# A nanobody against a Bradyrhizobium DUF6894 protein

The surface covered by this nanobody lay across a helix, neighboring strands and loops of a DUF6894 domain-containing protein from Bradyrhizobium. Aromatic and aliphatic side chains sat there among charged ones, most of them acidic. All structures and binding outcomes described here were predicted by computation, and none came from an assay.

Target sequence: MPRYYFHYRDGSSIFEDVVGEVFADASLAIQHATKIARELVRGGEPTNAAIVVVEGGQHLFEVPLGEQGD

Starting nanobody: QVQLQESGGGLVQAGGSLRLSCTYSGQTRSVAAVGWFRQAPGKERETVATIEIYRGRTQYADAVKGRFTISRDNAKDTVYLEMNSLKPEDTAVYYCASRSIFRSSPEFDNWGQGTQVTVSS

Predicted structure:
Amino acid sequence: MPRYYFHYRDGSSIFEDVVGEVFADASLAIQHATKIARELVRGGEPTNAAIVVVEGGQHLFEVPLGEQGD
Amino acid sequence: QVQLQESGGGLVQAGGSLRLSCTYSGQTRSVAAVGWFRQAPGKERETVATIEIYRGRTQYADAVKGRFTISRDNAKDTVYLEMNSLKPEDTAVYYCASRSIFRSSPEFDNWGQGTQVTVSS
């Protein structure tokens, strides 16, 4: 099963997930990234931030915080 | 990478108060939760209190409810444990631990060195 990384991007700053987590497919990894983003929005993190999903060194998907709240 | 530093431990008489501090540094935005844990000699380590950094939700062990308060100061990247009405059975090494935003597991996987709290009769 592939290992996915969930980096937190806030403007020009990137907070890297150096460990990653194994999921059966990209859909489950994006679901996890969405959960992270929702918790960050509830905590008041900026709407221009995002969770970046990476697998095999490739940027697969980006979950913006601005799209998670209302 | 997040580093944790506990402070505020010491010797106090029963009925007294202490405030423990846990300051985290490094990739501090990755910290989802911080908890205080304790281990007395000959006993297993136990959860004392936890706080979610972004949402502020707290949880307490039954043995400390009403006496201890966990709080956060996100501007200082610091979590506090206010310990009041201390009893000799509160004597333990107190550990600060954190959980990352990136993991799906709720386990605390990053630990400080611990600080001694001794409550004398």
């Amino acid at each position: 099963m592939p290992r996915y990384y969930f980096h937190y991007r806030d403007g020009s700053s990137i907070f890297e997930d150096v460990v990653g987590e194994v999921f059966a497919d990209a859909s489950l990894a994006i679901q996890h990234a969405t959960k992270i983003a929702r918790e960050l929005v509830r905590g008041g993190e900026p709407t221009n931030a995002a969770i970046v999903v990476v697998e095999g060194g490739q940027h697969l998907f980006e979950v913006p915080l601005g799209e998670q709240g209302d | 990478q997040v580093q944790l530093q506990e402070s505020g431990g010491g010797l106090v008489q029963a009925g007294g108060s202490l405030r423990l501090s846990c300051t985290y540094s490094g990739q501090t935005r990755s910290v989802a939760a911080v908890g205080w844990f304790r281990q007395a000699p000959g006993k297993e380590r136990e959860t004392v209190a936890t706080i979610e950094i972004y949402r502020g939700r707290t949880q307490y062990a039954d043995a400390v409810k009403g006496r201890f308060t966990i709080s956060r100061d996100n501007a200082k990247d610091t979590v506090y444990l206010e310990m009041n009405s201390l009893k000799p059975e509160d004597t333990a090494v107190y550990y600060c631990a954190s959980r990352s935003i990136f993991r799906s597991s709720p386990e605390f996987d990053n630990w400080g060195q611990g600080t001694q709290v001794t409550v004398s009769s």

Residues are numbered sequentially along each chain, not by an antibody scheme. Initially, the binder's CDR1 reached the target's strand residues Tyr8 and Phe15, and CDR2 lay near Arg42 and Gly43 of the helix. CDR3 stretched from the target's Ile36 and Leu40, past Phe6, to the loop carrying Asp17 and Glu21. Each step modified the current lead, the best design so far, and was compared with it.

## Step 1: R55S, R103F and S104I

Together, R55S in CDR2 and R103F and S104I in CDR3 were predicted to be very harmful. No reliable pose emerged. Binder Arg55 had rested against target Arg42, while Arg103 formed salt bridges with target Asp17 and Glu21, and Ser104 hydrogen-bonded to that glutamate. Losing these polar partners for the acidic loop may have mattered, but no substitution could be blamed individually.

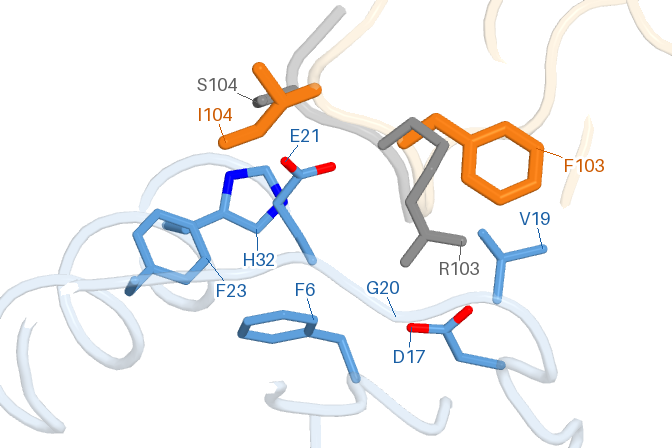
R103F and S104I near target Asp17, Gly20 and Glu21, with old side chains gray, new ones orange and target residues blue. Throughout, dashed lines are the polar contacts of just the one model drawn; the description keeps to bonds found in a majority of the models.

## Step 2: F102Y

The predicted effect of F102Y in CDR3 was strongly negative. Binder Phe102 had packed against target Phe6, Tyr8 and their neighbors, with its backbone hydrogen-bonded to target His32. The tyrosine variant could not be placed with confidence, suggesting that the site had no room or partner for a hydroxyl.

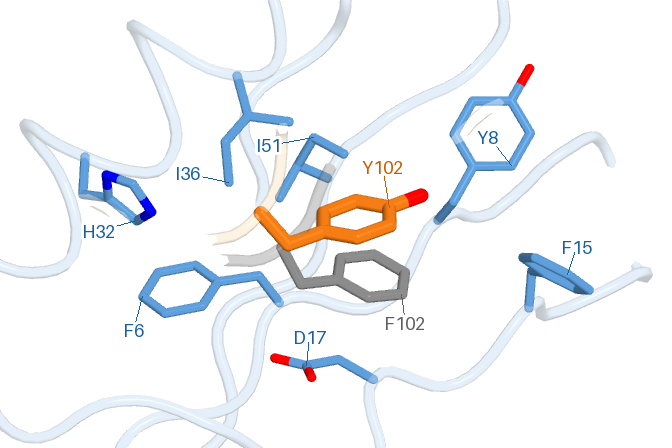
F102Y among target Phe6, Tyr8, Phe15 and His32.

## Step 3: Q27R

Q27R in CDR1 was predicted to be highly harmful. The glutamine had only grazed target Phe15 and Glu16, yet the arginine variant had no dependable pose. Such marginal contacts did not explain the loss.

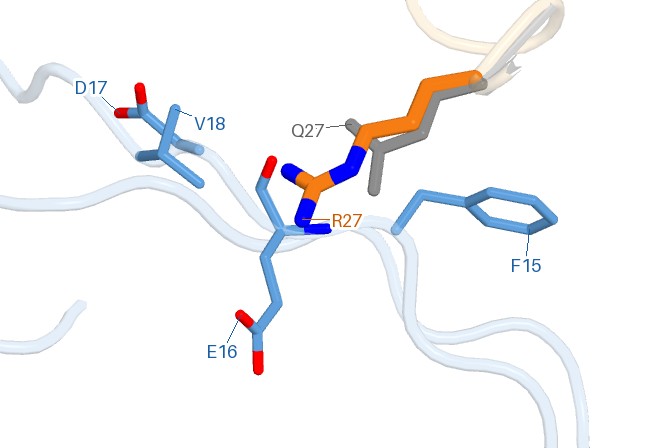
Q27R beside target Phe15 and Glu16, with the variant laid onto the earlier design's pose.

## Step 4: Q27R, R29L and Y54H

Combining Q27R and R29L in CDR1 with Y54H in CDR2 had a positive predicted effect, and this design became the current lead. Binder Arg27 now lay against target Phe15 and hydrogen-bonded to the backbone of Glu16. Leu29 gave up the arginine's hydrogen bond to target Tyr8 and salt bridges to Asp10 and Glu45, and packed against Tyr8, Phe15, Leu40 and Glu45. His54 touched target Glu39, Arg42 and Gly43, where tyrosine had touched Leu40, Gly43 and Glu45.

Binder Phe102 also shifted its contacts toward target Phe15 and Ile36. Better nonpolar packing may have outweighed the lost salt bridges, though the credit belonged to the set. Q27R evidently depended on its company.

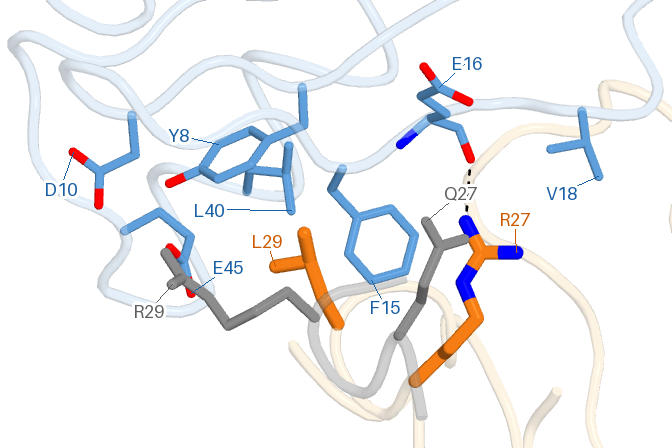
R29L and Q27R near target Tyr8, Phe15, Glu16 and Leu40.

## Step 5: H54D

H54D was predicted to be harmful. The histidine's packing along the target helix gave way to a carboxylate close to target Glu39, a likely source of repulsion. Binder Phe102 also lost touch with target Phe15.

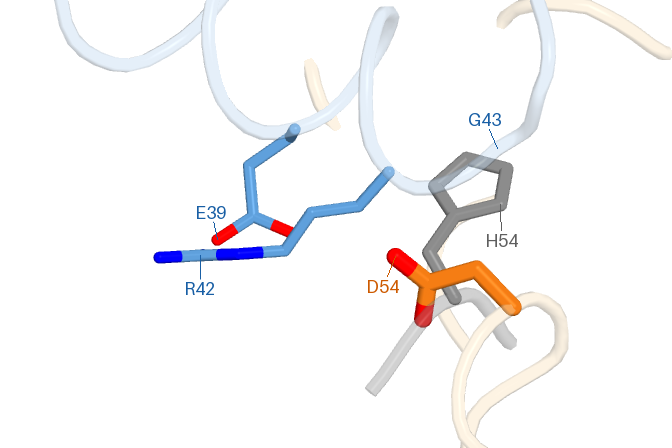
H54D beside target Glu39, Arg42 and Gly43.

## Step 6: R27K, I101V and R103Q

For R27K with the CDR3 substitutions I101V and R103Q, the predicted effect was negative. Binder Lys27 preserved the arginine's contacts. The shorter Val101 reached target Glu39 but no longer Ile36 or Leu40, and Gln103 traded salt bridges for a hydrogen bond to the backbone of target Gly20. Either loss could have contributed.

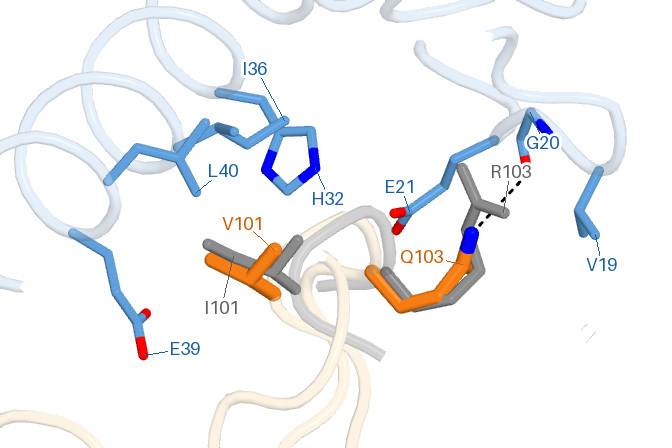
R103Q and I101V near target Gly20, Glu21, Ile36, Glu39 and Leu40.

## Step 7: I101L

I101L was predicted to be helpful and was carried into the current lead. Both isomers packed against target Ile36, Glu39 and Leu40, so the contacts alone did not explain the gain. Leucine, which branches farther from the backbone, may have fitted the helix face better.

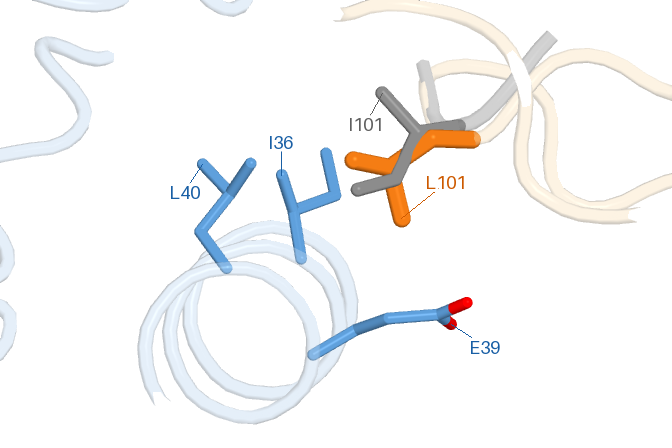
I101L against target Ile36, Glu39 and Leu40.

## Step 8: S104A

S104A was predicted to be harmless, but offered no advantage and was not kept. Packing against target Glu21 replaced the serine's hydrogen bonds, while binder Arg103 gained contact with target Val19 and Glu21. The hydroxyl appeared dispensable.

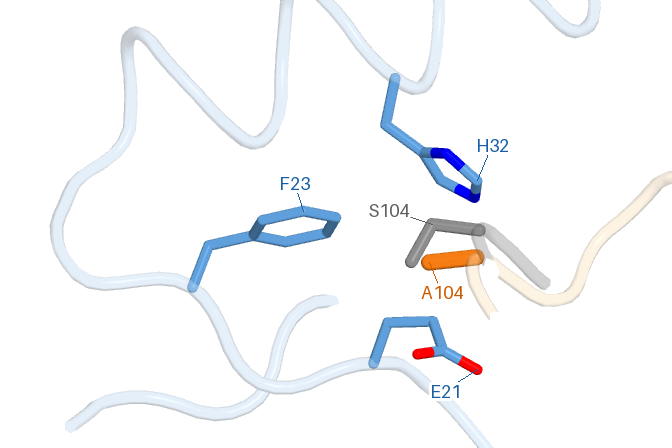
S104A near target Glu21, Phe23 and His32.

## Step 9: F102I

F102I had a strongly negative predicted effect. The phenyl ring had nestled among target Phe6, Phe15 and Ile36, and without it no trustworthy pose was found. Hydrophobicity alone seemed insufficient where a flat ring had fitted.

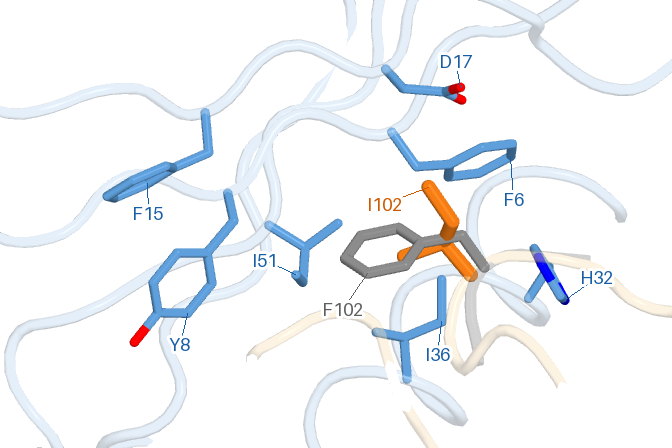
F102I among target Phe6, Phe15, His32 and Ile36.

## Step 10: L29M, A32S and L101F

The combination of L29M, A32S and L101F was predicted to be very harmful. Binder Met29 and Phe101 kept their predecessors' partners, while Ser32 in CDR1 lost the alanine's faint contact with target Glu39. Elsewhere, binder Phe102 gained target Leu40 and Ile51, but Arg27 lost its hydrogen bond, Ser30 left target Phe15, and His54 left target Glu39. The bulkier ring at 101 may have displaced the loops, although it was not tested alone.

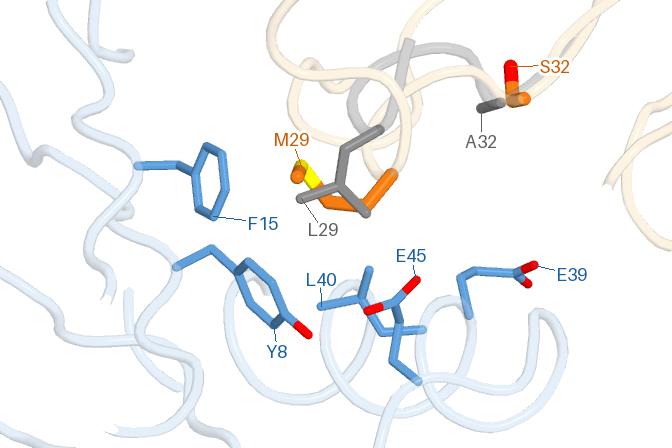
L29M and A32S near target Tyr8, Phe15, Glu39 and Leu40.

## Step 11: R27Q, L29R and H54Y

R27Q, L29R and H54Y restored three starting residues, with a strongly negative predicted effect. Binder Arg29 regained salt bridges to target Asp10 and Glu45 but lost Phe15 and Leu40. Gln27 lacked the hydrogen bond to target Glu16, Tyr54 missed target Glu39, and binder Ser30 and Phe102 both parted from target Phe15. Packing around that ring again seemed worth more than these salt bridges.

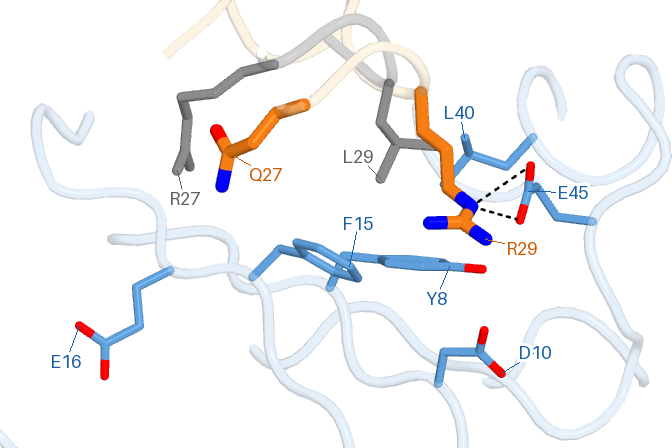
L29R and R27Q near target Tyr8, Asp10, Phe15, Glu16 and Glu45.

## Step 12: R103Q

On its own, R103Q was predicted to be harmful. Glutamine hydrogen-bonded to the backbone of target Gly20 but could not replace the salt bridges to Asp17 and Glu21. This isolated substitution suggested that the acidic loop favored a positive partner.

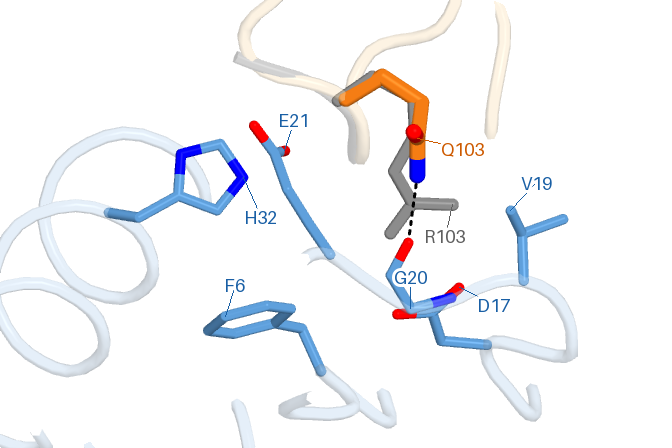
R103Q beside target Asp17, Gly20 and Glu21.

## Step 13: F102P

The predicted effect of F102P was severely negative, and the pose became uncertain. Proline removed the ring that had met target Phe6, Phe15 and Ile36. It also restricts the backbone and lacks an amide hydrogen, which could have disturbed the hydrogen bond to target His32.

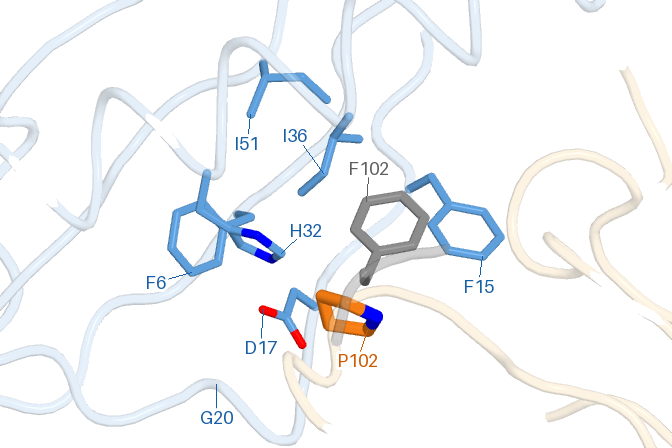
F102P near target Phe6, Phe15, His32 and Ile36, with the variant laid onto the earlier design's pose.

## Step 14: L101K, F102Y and R103N

Changing CDR3 with L101K, F102Y and R103N was predicted to be highly harmful. No credible complex was obtained. The substitutions put a charge where leucine had met target Ile36 and Leu40, added a hydroxyl to the central ring, and removed the charge facing the acidic loop. F102Y alone had sufficed to unsettle the starting design.

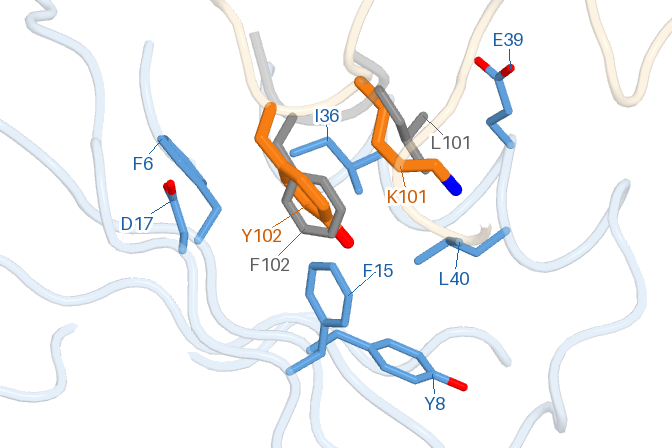
F102Y and L101K near target Phe6, Phe15, Ile36 and Leu40, with the variant laid onto the earlier design's pose.

## Step 15: L29H

L29H had an essentially neutral predicted effect, and leucine stayed. Histidine retained target Tyr8, Phe15 and Leu40 but not Glu45. Binder Phe102 exchanged target Phe15 for Tyr8 and Ile51, while Ser30 and His54 lost some packing. These changes apparently balanced out.

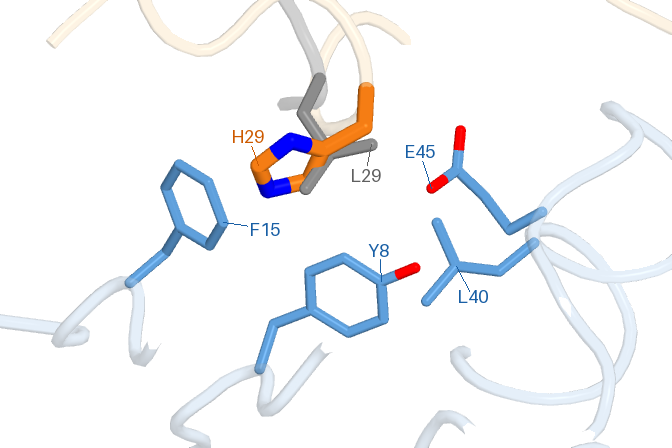
L29H against target Tyr8, Phe15 and Leu40.

## Step 16: S104L

S104L was predicted to be harmless, though no improvement, and serine remained. Leucine kept the backbone hydrogen bond to target Glu21 and packed against Glu21, Phe23 and His32, while binder Arg103 gained contact with target Val19 and Glu21. The extra packing brought no evident reward at this tolerant position.

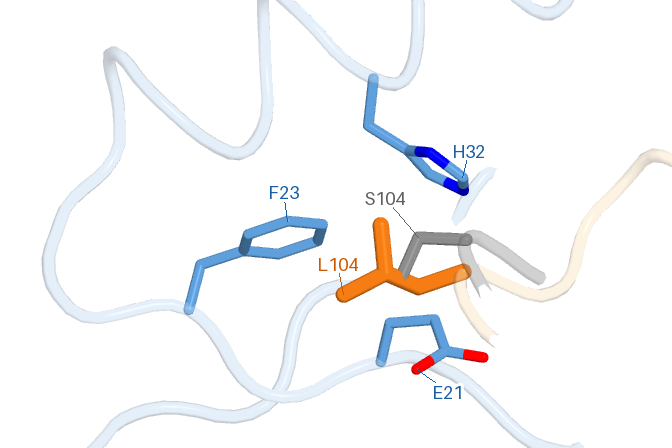
S104L beside target Glu21, Phe23 and His32.

## Step 17: S30N

The predicted effect of S30N in CDR1 was positive, and the substitution was kept. Asparagine, like serine, rested against target Phe15, while binder Phe102 gained contact with target Tyr8. The larger side chain may have seated the loops better, but the contacts offered only a partial explanation.

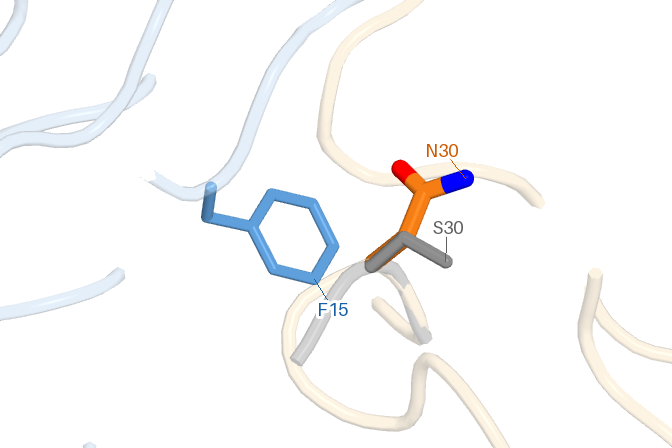
S30N against target Phe15.

## The resulting design

The best design carried Q27R, R29L, S30N, Y54H and I101L. It was predicted to bind far better than the starting nanobody, with a confidently modelled interface.

Final sequence: QVQLQESGGGLVQAGGSLRLSCTYSGRTLNVAAVGWFRQAPGKERETVATIEIHRGRTQYADAVKGRFTISRDNAKDTVYLEMNSLKPEDTAVYYCASRSLFRSSPEFDNWGQGTQVTVSS

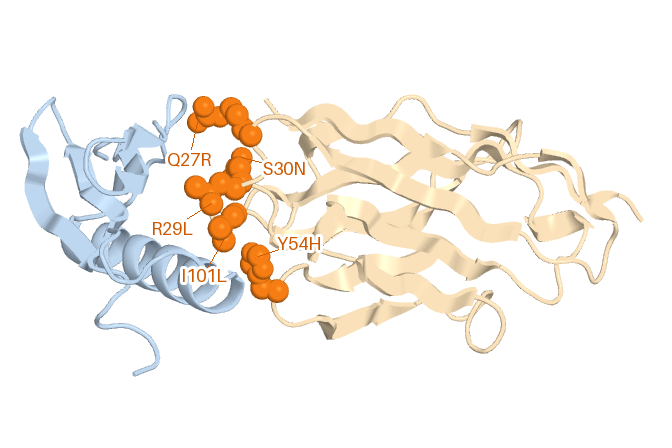
The final complex, with the target pale blue, the binder pale orange and side chains that differ from the start as orange spheres.

## What the target wants from a binder

The predictions favored close packing on the target's nonpolar patch. Binder position 102 needed phenylalanine among target Phe6, Tyr8, Phe15 and Ile36, and position 101 did best with leucine against the helix. Leucine or histidine at binder position 29 covered target Tyr8, Phe15 and Leu40, with asparagine at 30 alongside Phe15.

Around that patch, the predictions favored arginine at binder position 103, facing target Asp17 and Glu21. Binder Arg27 and His54 were favored as a set with Leu29, whereas position 104 accepted serine, alanine or leucine.

The changes to avoid in the binder were replacing Phe102, neutralizing Arg103, placing an acid at 54 near target Glu39, and introducing Arg27 without its accompanying substitutions.